The target was a DUF3143 domain-containing protein from Synechocystis, possibly just one domain of it: MSLPAPETPLYNHPLPQLERWLMTLGCQQNRGDRHCWFLKQGDWDAELSLDTEELVVCYFPHQQQRKVVRSFKYSLSRQDVEAAVLEGP

The starting binder was a 124-residue nanobody, numbered here sequentially along its chain: QVQLQESGGGLVQAGESLRLSCAASGGTSSIKGMGWFRQAPGKEREFVASIDVRLGSTYAMDFVKGRFTISRDNSKNTLYLQMNSLKPEDTAVYYCAAKNRPGGVLKPSDYDYWGQGTQVTVSS

Folding the sequences together gives this model.
Amino acid sequence: MSLPAPETPLYNHPLPQLERWLMTLGCQQNRGDRHCWFLKQGDWDAELSLDTEELVVCYFPHQQQRKVVRSFKYSLSRQDVEAAVLEGP
Amino acid sequence: QVQLQESGGGLVQAGESLRLSCAASGGTSSIKGMGWFRQAPGKEREFVASIDVRLGSTYAMDFVKGRFTISRDNSKNTLYLQMNSLKPEDTAVYYCAAKNRPGGVLKPSDYDYWGQGTQVTVSS
């Protein structure tokens, strides 16, 4: 299954395509809460939630105990959100 | 250079709301992000929330999520912080900050311009 063009807004992705996109980023879906996804990176971990009005990313930097929440409107392009999420906190 | 002017602070009772404003003027086309920090007596300045100007995405510390909402009016170069369900521990001077670079948002050193601050006092 191919994804829409990278400049396509997230709201123009049906849910299965958003889930596929998260899988291609290396995220793992939470078995107990299917709206939640987990991403591990070198300097941080993140929990991503496909909330009703926005994509919510909760970052857990490895060198500190503070959590930082970042929120993206679904009107943003997939490529912009992908780049921003992977930059980290 | 960019100038920031905060307003909207004051004395309120616990559980009440305040809306802070920060008007930006000067060379505002270079601004890449804007945010709010706060500083309580005897403590270091701490990050509260910020917004990316291009994307409109927001960052917030976990302790204010659900209570504080950051927003920006692009046409007026004005940053807002809606603070609901205020608690005495929210008492602090709140500072508006702006950055002309991409990158980190959490540290005061990430920001290039600062307002004078506005006092928020929450009594129990």
């Amino acid at each position: 299954m191919s994804l829409p063009a990278p400049e396509t807004p997230l709201y123009n992705h049906p849910l299965p395509q958003l889930e596929r996109w998260l899988m291609t980023l290396g995220c793992q879906q939470n078995r107990g809460d299917r709206h939640c996804w987990f991403l591990k990176q070198g300097d941080w971990d993140a929990e991503l939630s496909l909330d009703t009005e926005e994509l919510v990313v909760c970052y857990f930097p490895h060198q500190q105990q503070r959590k930082v929440v970042r929120s993206f409107k679904y009107s943003l392009s997939r490529q912009d959100v992908e780049a921003a999420v992977l930059e980290g906190p | 250079q960019v100038q920031l002017q905060e307003s909207g602070g004051g004395l309120v009772q616990a559980g009440e709301s305040l809306r802070l404003s920060c008007a930006a003027s000067g060379g505002t086309s270079s601004i890449k992000g804007m945010g709010w920090f706060r500083q309580a007596p005897g403590k270091e300045r701490e990050f509260v929330a910020s917004i990316d100007v291009r994307l409109g995405s927001t960052y917030a510390m976990d302790f204010v999520k659900g209570r504080f909402t950051i927003s920006r009016d692009n046409s007026k170069n004005t940053l807002y912080l809606q603070m609901n369900s205020l608690k005495p521990e929210d008492t602090a001077v709140y500072y508006c900050a702006a950055k002309n670079r991409p990158g980190g948002v959490l540290k005061p050193s990430d920001y290039d311009y600062w307002g004078q601050g506005t006092q928020v006092t929450v009594s129990s």

The site centred on a target strand running from Val68 to Phe72, flanked by loop residues such as Arg66, Lys67, Leu76 and Pro89 and the helical residues Asp80, Ala84 and Glu87. The nanobody paired with this strand through backbone hydrogen bonds from CDR2 and the adjoining framework, while CDR3 lay alongside. All structures and binding effects described here were computed, and only experiments could confirm them.

The first candidate changed the binder's CDR2 residue Leu55 to Met. The leucine had packed against target Leu76 and Asp80. Computed binding went down. Methionine kept both neighbours and also reached Phe72 and Ala84, so lost contact was not the explanation; its greater flexibility may have carried a cost.

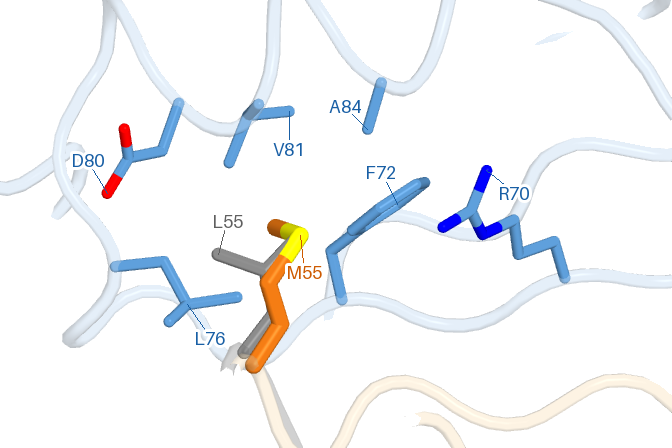
Leu55 to Met near target Phe72, Leu76, Asp80 and Ala84, with the old side chain gray, the new one orange and target residues blue. Throughout, dashed lines are the polar contacts of just the one model drawn; some don't hold up in repeat predictions, and the text doesn't count them.

Next came two CDR2 mutations, Ser57 to Phe and Tyr59 to Val. Both original residues had hydrogen-bonded to target Arg70; the serine also lay against Phe72, and the tyrosine against Val68 and Arg70. Predicted affinity fell sharply. No reliable bound arrangement emerged, and the two mutations could not be judged separately.

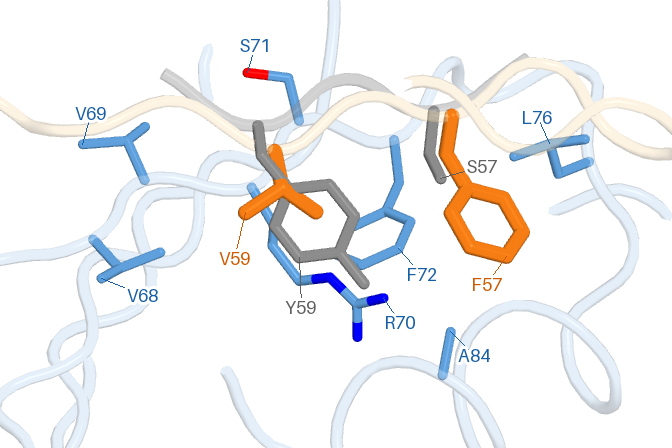
Ser57 to Phe and Tyr59 to Val beside target Val68, Arg70 and Phe72.

Ser57 to Ala, on its own, removed the hydroxyl from the residue that touched target Arg70 and Phe72. This was a much poorer predicted binder, and its placement was uncertain. Alanine may have offered too little, having neither a polar group nor much packing surface.

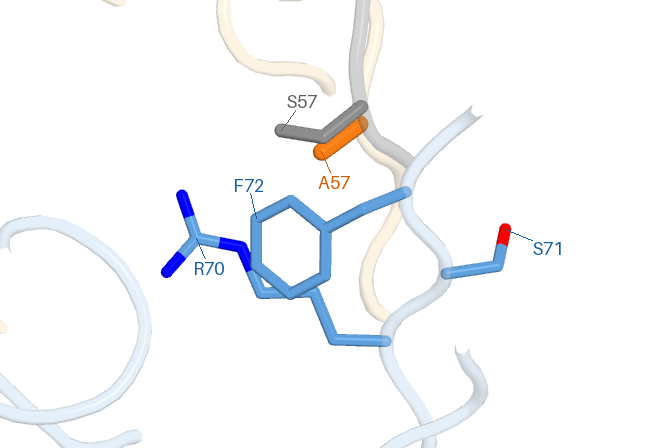
Ser57 to Ala with target Arg70, Ser71 and Phe72.

Tyr59 to Phe kept the ring that rested on target Val68 and Arg70 but deleted the hydroxyl that could bond to the arginine. The modelled interaction got much stronger, and this became the best design so far. Phenylalanine retained the packing and extended it to Pro89 and the target's own Tyr59, while binder Met61 gained contact with Val68. The ring probably settled better among these nonpolar surfaces without a hydroxyl to accommodate.

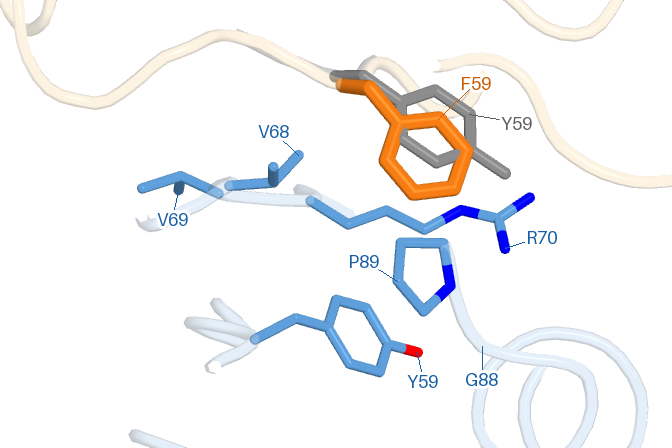
Tyr59 to Phe among target Tyr59, Val68, Arg70 and Pro89.

On that background, Phe59 to Val was combined with Gly103 to Glu in CDR3. The ring had the packing just described, whereas the glycine only grazed target Glu87. The predicted effect was strongly negative. Valine touched only Arg70, binder Ser57 lost its hydrogen bond to that arginine, and the new glutamate remained at the edge of Glu87. Reduced packing and repulsion between two acids were both plausible causes.

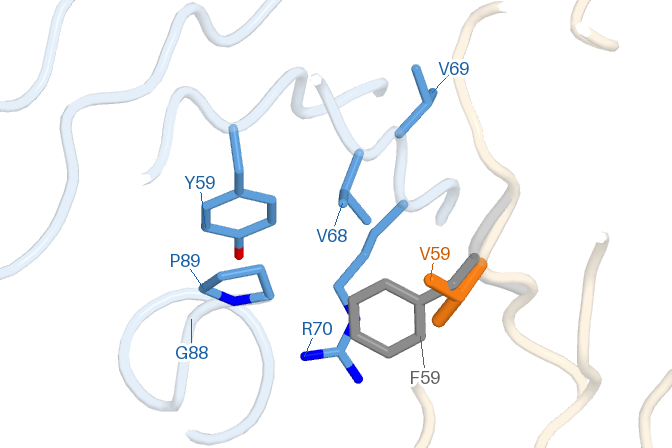
Phe59 to Val near target Tyr59, Val68, Arg70 and Pro89.

Another candidate paired Phe59 to Asp with Gly104 to Ser, exchanging the same ring for an acid and altering a CDR3 glycine that brushed target Pro89. Predicted affinity rose, and both mutations entered the best design so far. Asp59 packed on Val68 and Arg70 and formed a salt bridge with the arginine, while Ser104 lightly touched Glu87 and Pro89. The Ser57 hydrogen bond and the Met61 contact with Val68 disappeared. The charge pair may have outweighed these losses, although the serine could also have contributed.

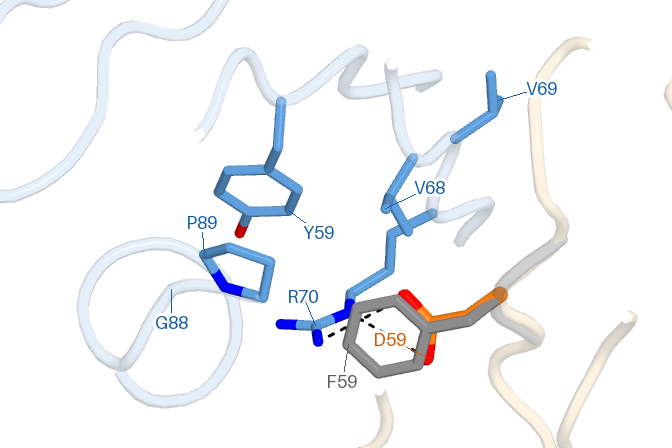
Phe59 to Asp near target Val68, Arg70 and Pro89.

Thr58 to Gly was then tested with Val105 to Phe. The threonine had shared a backbone hydrogen bond with target Ser71, and the valine had only skimmed Arg70 and Pro89. Computed binding dropped steeply. Phe105 packed on both of those residues and made a backbone bond to Pro89, and binder Asp52 gained a salt bridge with Arg70. However, the backbone bonds from position 58 to Ser71 and from binder Ala60 to Val69 were gone, along with some nearby packing. Either the flexible glycine or the bulky ring may have disturbed the strand pairing.

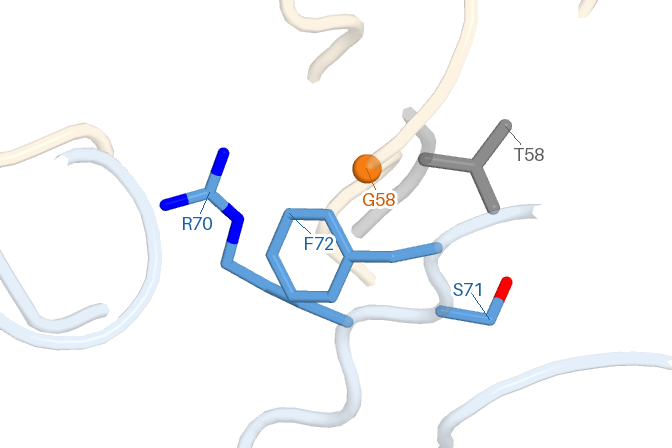
Thr58 to Gly opposite target Arg70, Ser71 and Phe72.

Pro102 to Glu altered a CDR3 residue in only glancing contact with target Glu87. Predicted affinity stayed about level, and the mutation was not kept. The glutamate made no lasting contact with the target, which suggested that this position lay outside the working interface.

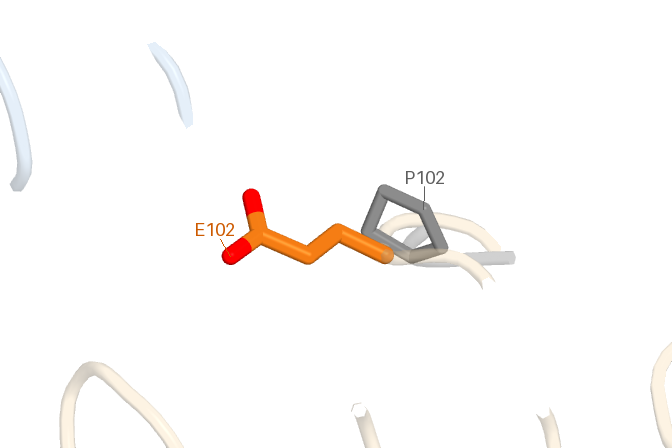
Pro102 to Glu, with no target residue near enough to be drawn.

Ser57 to Ala returned together with Asp59 to Glu. The serine now simply packed on target Phe72, while the aspartate touched Val68 and paired with Arg70. The modelled interaction got far weaker, with no dependable docking. Because Ala57 had already been costly alone, this said little about the longer acid.

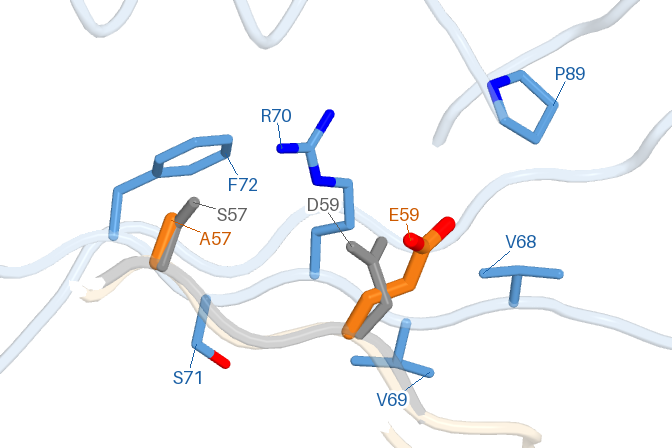
Ser57 to Ala and Asp59 to Glu along target Val68 to Phe72.

Asp59 to Tyr put the starting residue in place of the acid paired with target Arg70, leaving Ser104 intact. Predicted affinity fell a long way. Tyrosine packed on Val68 and Arg70, and both it and Ser57 hydrogen-bonded to the arginine. Those neutral bonds apparently could not replace the salt bridge.

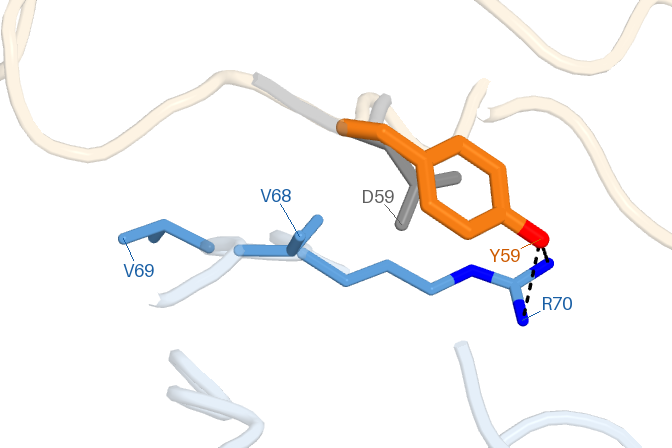
Asp59 to Tyr with target Val68, Val69 and Arg70.

In CDR3, Ser104 to Glu replaced a small residue at the fringe of target Glu87 and Pro89. The predicted effect was large and negative. Glutamate only brushed Pro89, and binder Leu106 lost its packing on that proline. A longer, charged side chain near the acidic Glu87 may have shifted the loop.

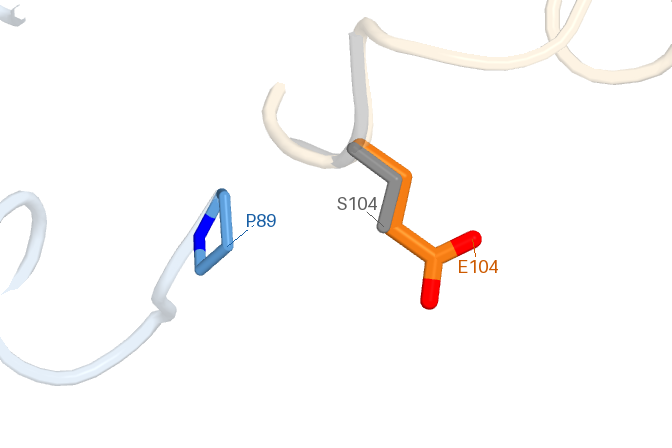
Ser104 to Glu beside target Pro89.

Thr58 to Met was coupled with Leu106 to Tyr. The threonine held the backbone bond to target Ser71, and the leucine covered Val68 and Pro89. Computed binding was essentially unchanged, so neither was carried forward. Methionine preserved the bond, as a main-chain interaction allows. Tyrosine kept the leucine's contacts and added Pro61 and Gln64, while binder Leu55 lost touch with Leu76. Gains and losses may have cancelled.

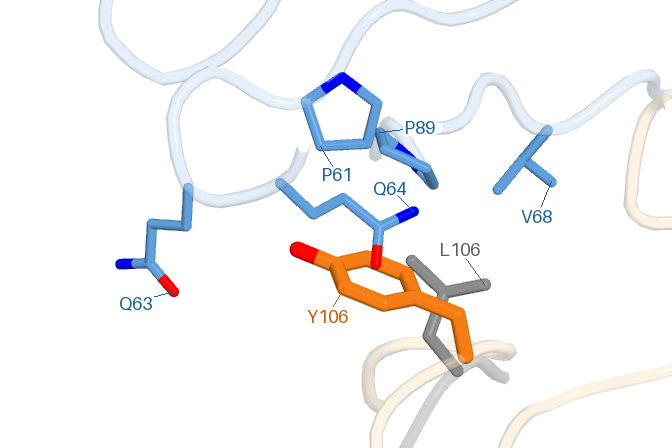
Leu106 to Tyr among target Pro61, Gln64, Val68 and Pro89.

Ser104 to Leu and Leu106 to Ile together changed the light contact with target Glu87 and Pro89 and the packing on Val68 and Pro89. The result was a far poorer predicted binder, whose position on the target could not be established. Bulk at 104 or branching near the backbone at 106 might have distorted CDR3.

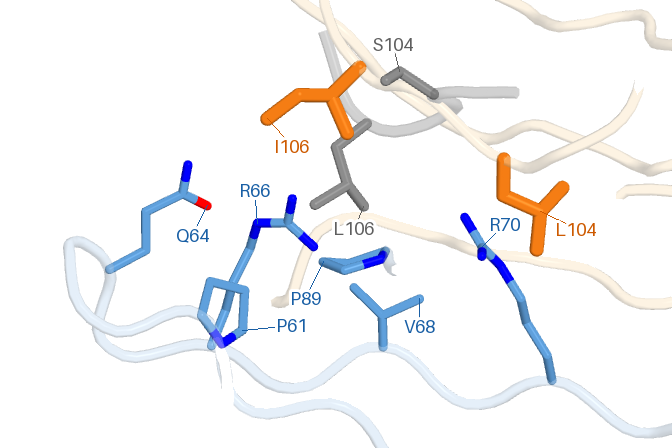
Ser104 to Leu and Leu106 to Ile near target Val68, Arg70 and Pro89.

Arg54 to Tyr replaced the CDR2 residue that formed a salt bridge with target Asp80. The modelled interaction weakened greatly. The neutral tyrosine scarcely reached the aspartate, suggesting that this charge pair was an important anchor.

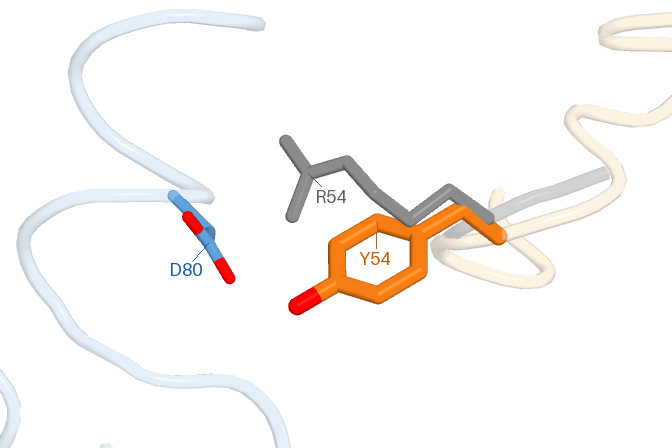
Arg54 to Tyr facing target Asp80.

Asp59 to Lys reversed the charge of the residue that lay on target Val68 and paired with Arg70. Computed binding went far down, and no trustworthy complex was obtained. Repulsion between lysine and arginine was the likely cause.

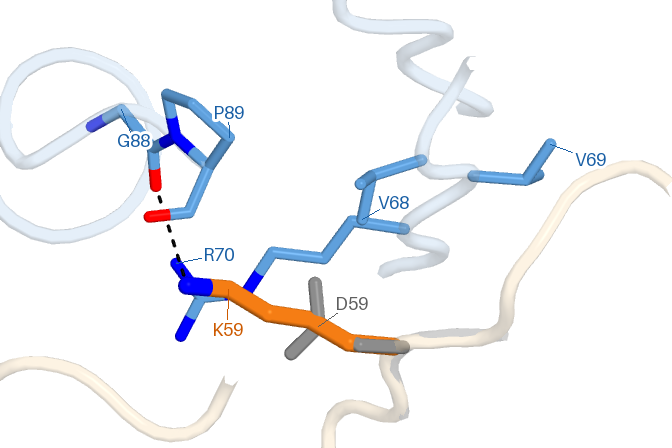
Asp59 to Lys near target Val68, Arg70 and Pro89.

Asp59 to Leu offered the same target residues, Val68 and Arg70, a nonpolar side chain of similar shape. Predicted affinity fell markedly. Leucine packed on target Tyr59, Val68, Arg70 and Pro89, just as phenylalanine had, but formed no salt bridge. Touching the same neighbours did not guarantee the same benefit; a flat ring may lie better against arginine than a branched chain does.

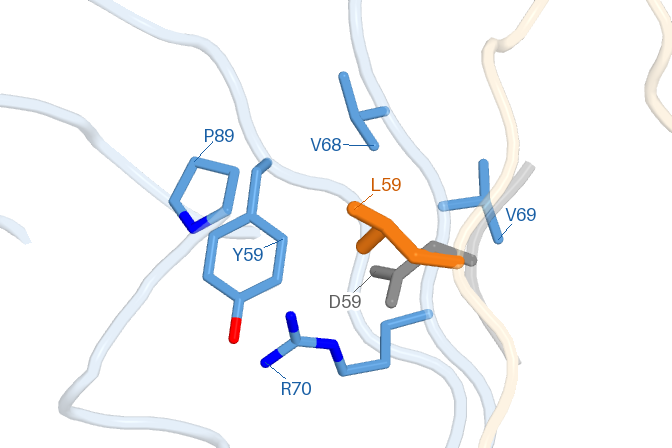
Asp59 to Leu among target Tyr59, Val68, Arg70 and Pro89.

Asp59 to Leu was also tried with Pro102 to Leu, changing both the partner of target Arg70 and the proline that skirted Glu87. The predicted effect was again strongly negative. Leu59 packed as before, and Leu102 hardly touched Glu87. The mutation at 59 was probably enough to explain the loss.

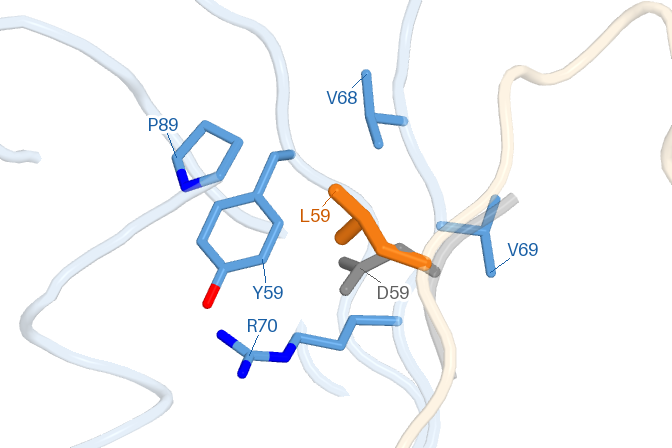
Asp59 to Leu, from the double mutant, near target Tyr59, Val68, Arg70 and Pro89.

Ser57 to Phe was made alone, at a serine that rested on target Phe72. The modelled interaction got stronger, giving a new best design so far. The ring packed against Arg70, Phe72 and Ala84, probably covering surface that serine left open. This suggested that the earlier loss with Phe57 had come from Val59 or from the combination.

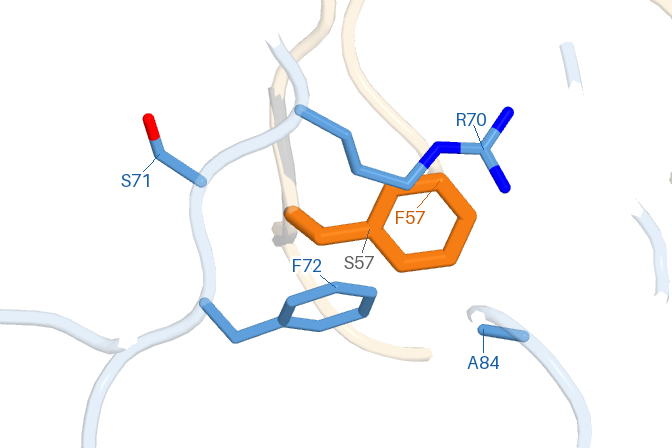
Ser57 to Phe with target Arg70, Phe72 and Ala84.

Thr58 to Pro changed the residue whose backbone bonded to target Ser71. Predicted affinity fell heavily, and the binding geometry was left unresolved. Proline lacks an amide hydrogen and restricts the backbone, so it probably broke the strand pairing that methionine had preserved.

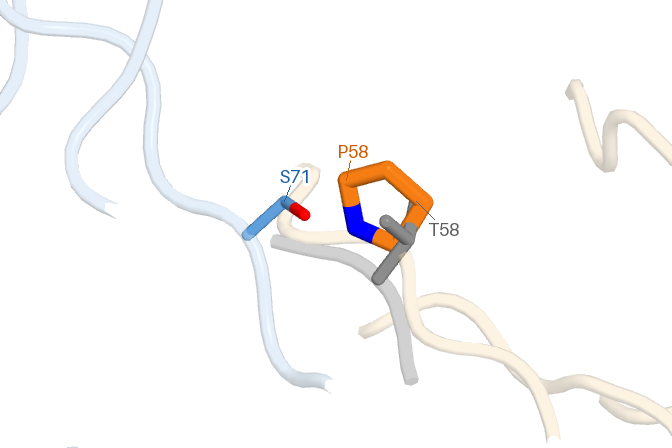
Thr58 to Pro opposite target Ser71, with the variant overlaid on the earlier design's pose.

The best design overall carried Ser57 to Phe, Tyr59 to Asp and Gly104 to Ser. It was a far better predicted binder than the start, with a confidently modelled interface: QVQLQESGGGLVQAGESLRLSCAASGGTSSIKGMGWFRQAPGKEREFVASIDVRLGFTDAMDFVKGRFTISRDNSKNTLYLQMNSLKPEDTAVYYCAAKNRPGSVLKPSDYDYWGQGTQVTVSS

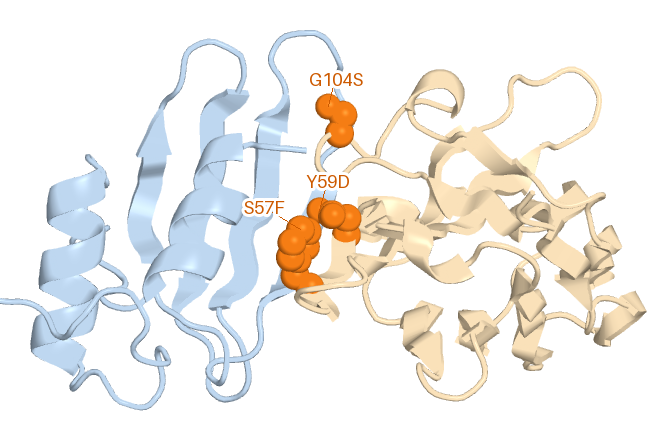
The final complex, with the target pale blue, the binder pale orange and side chains that differ from the start as orange spheres.

The predictions favored a binder that paired with the target's strand, through backbone bonds from binder Thr58, Ala60 and Asp62 to Ser71, Val69 and Lys67. Around that pairing they favored complementary charges: binder Arg54 against Asp80, and Asp59 against Arg70, with phenylalanine a useful neutral option at 59. The final model also showed binder Glu46 paired with Arg66 and the Gly103 backbone bonded to Glu87, though neither was tested in isolation. Packing was best supplied by an aromatic ring at binder position 57 against Phe72 and Ala84, leucine at 55 against Leu76, and leucine or perhaps tyrosine at 106 over Val68 and Pro89.

The predictions disfavored alanine at 57, proline at 58, tyrosine at 54, and lysine, leucine or tyrosine at 59. Glycine at 58, valine at 59 and leucine at 104 were suspect, but appeared only alongside other mutations. Glutamate was costly at 104, where a small residue seemed safest, while neither mutation at 102 brought a predicted gain.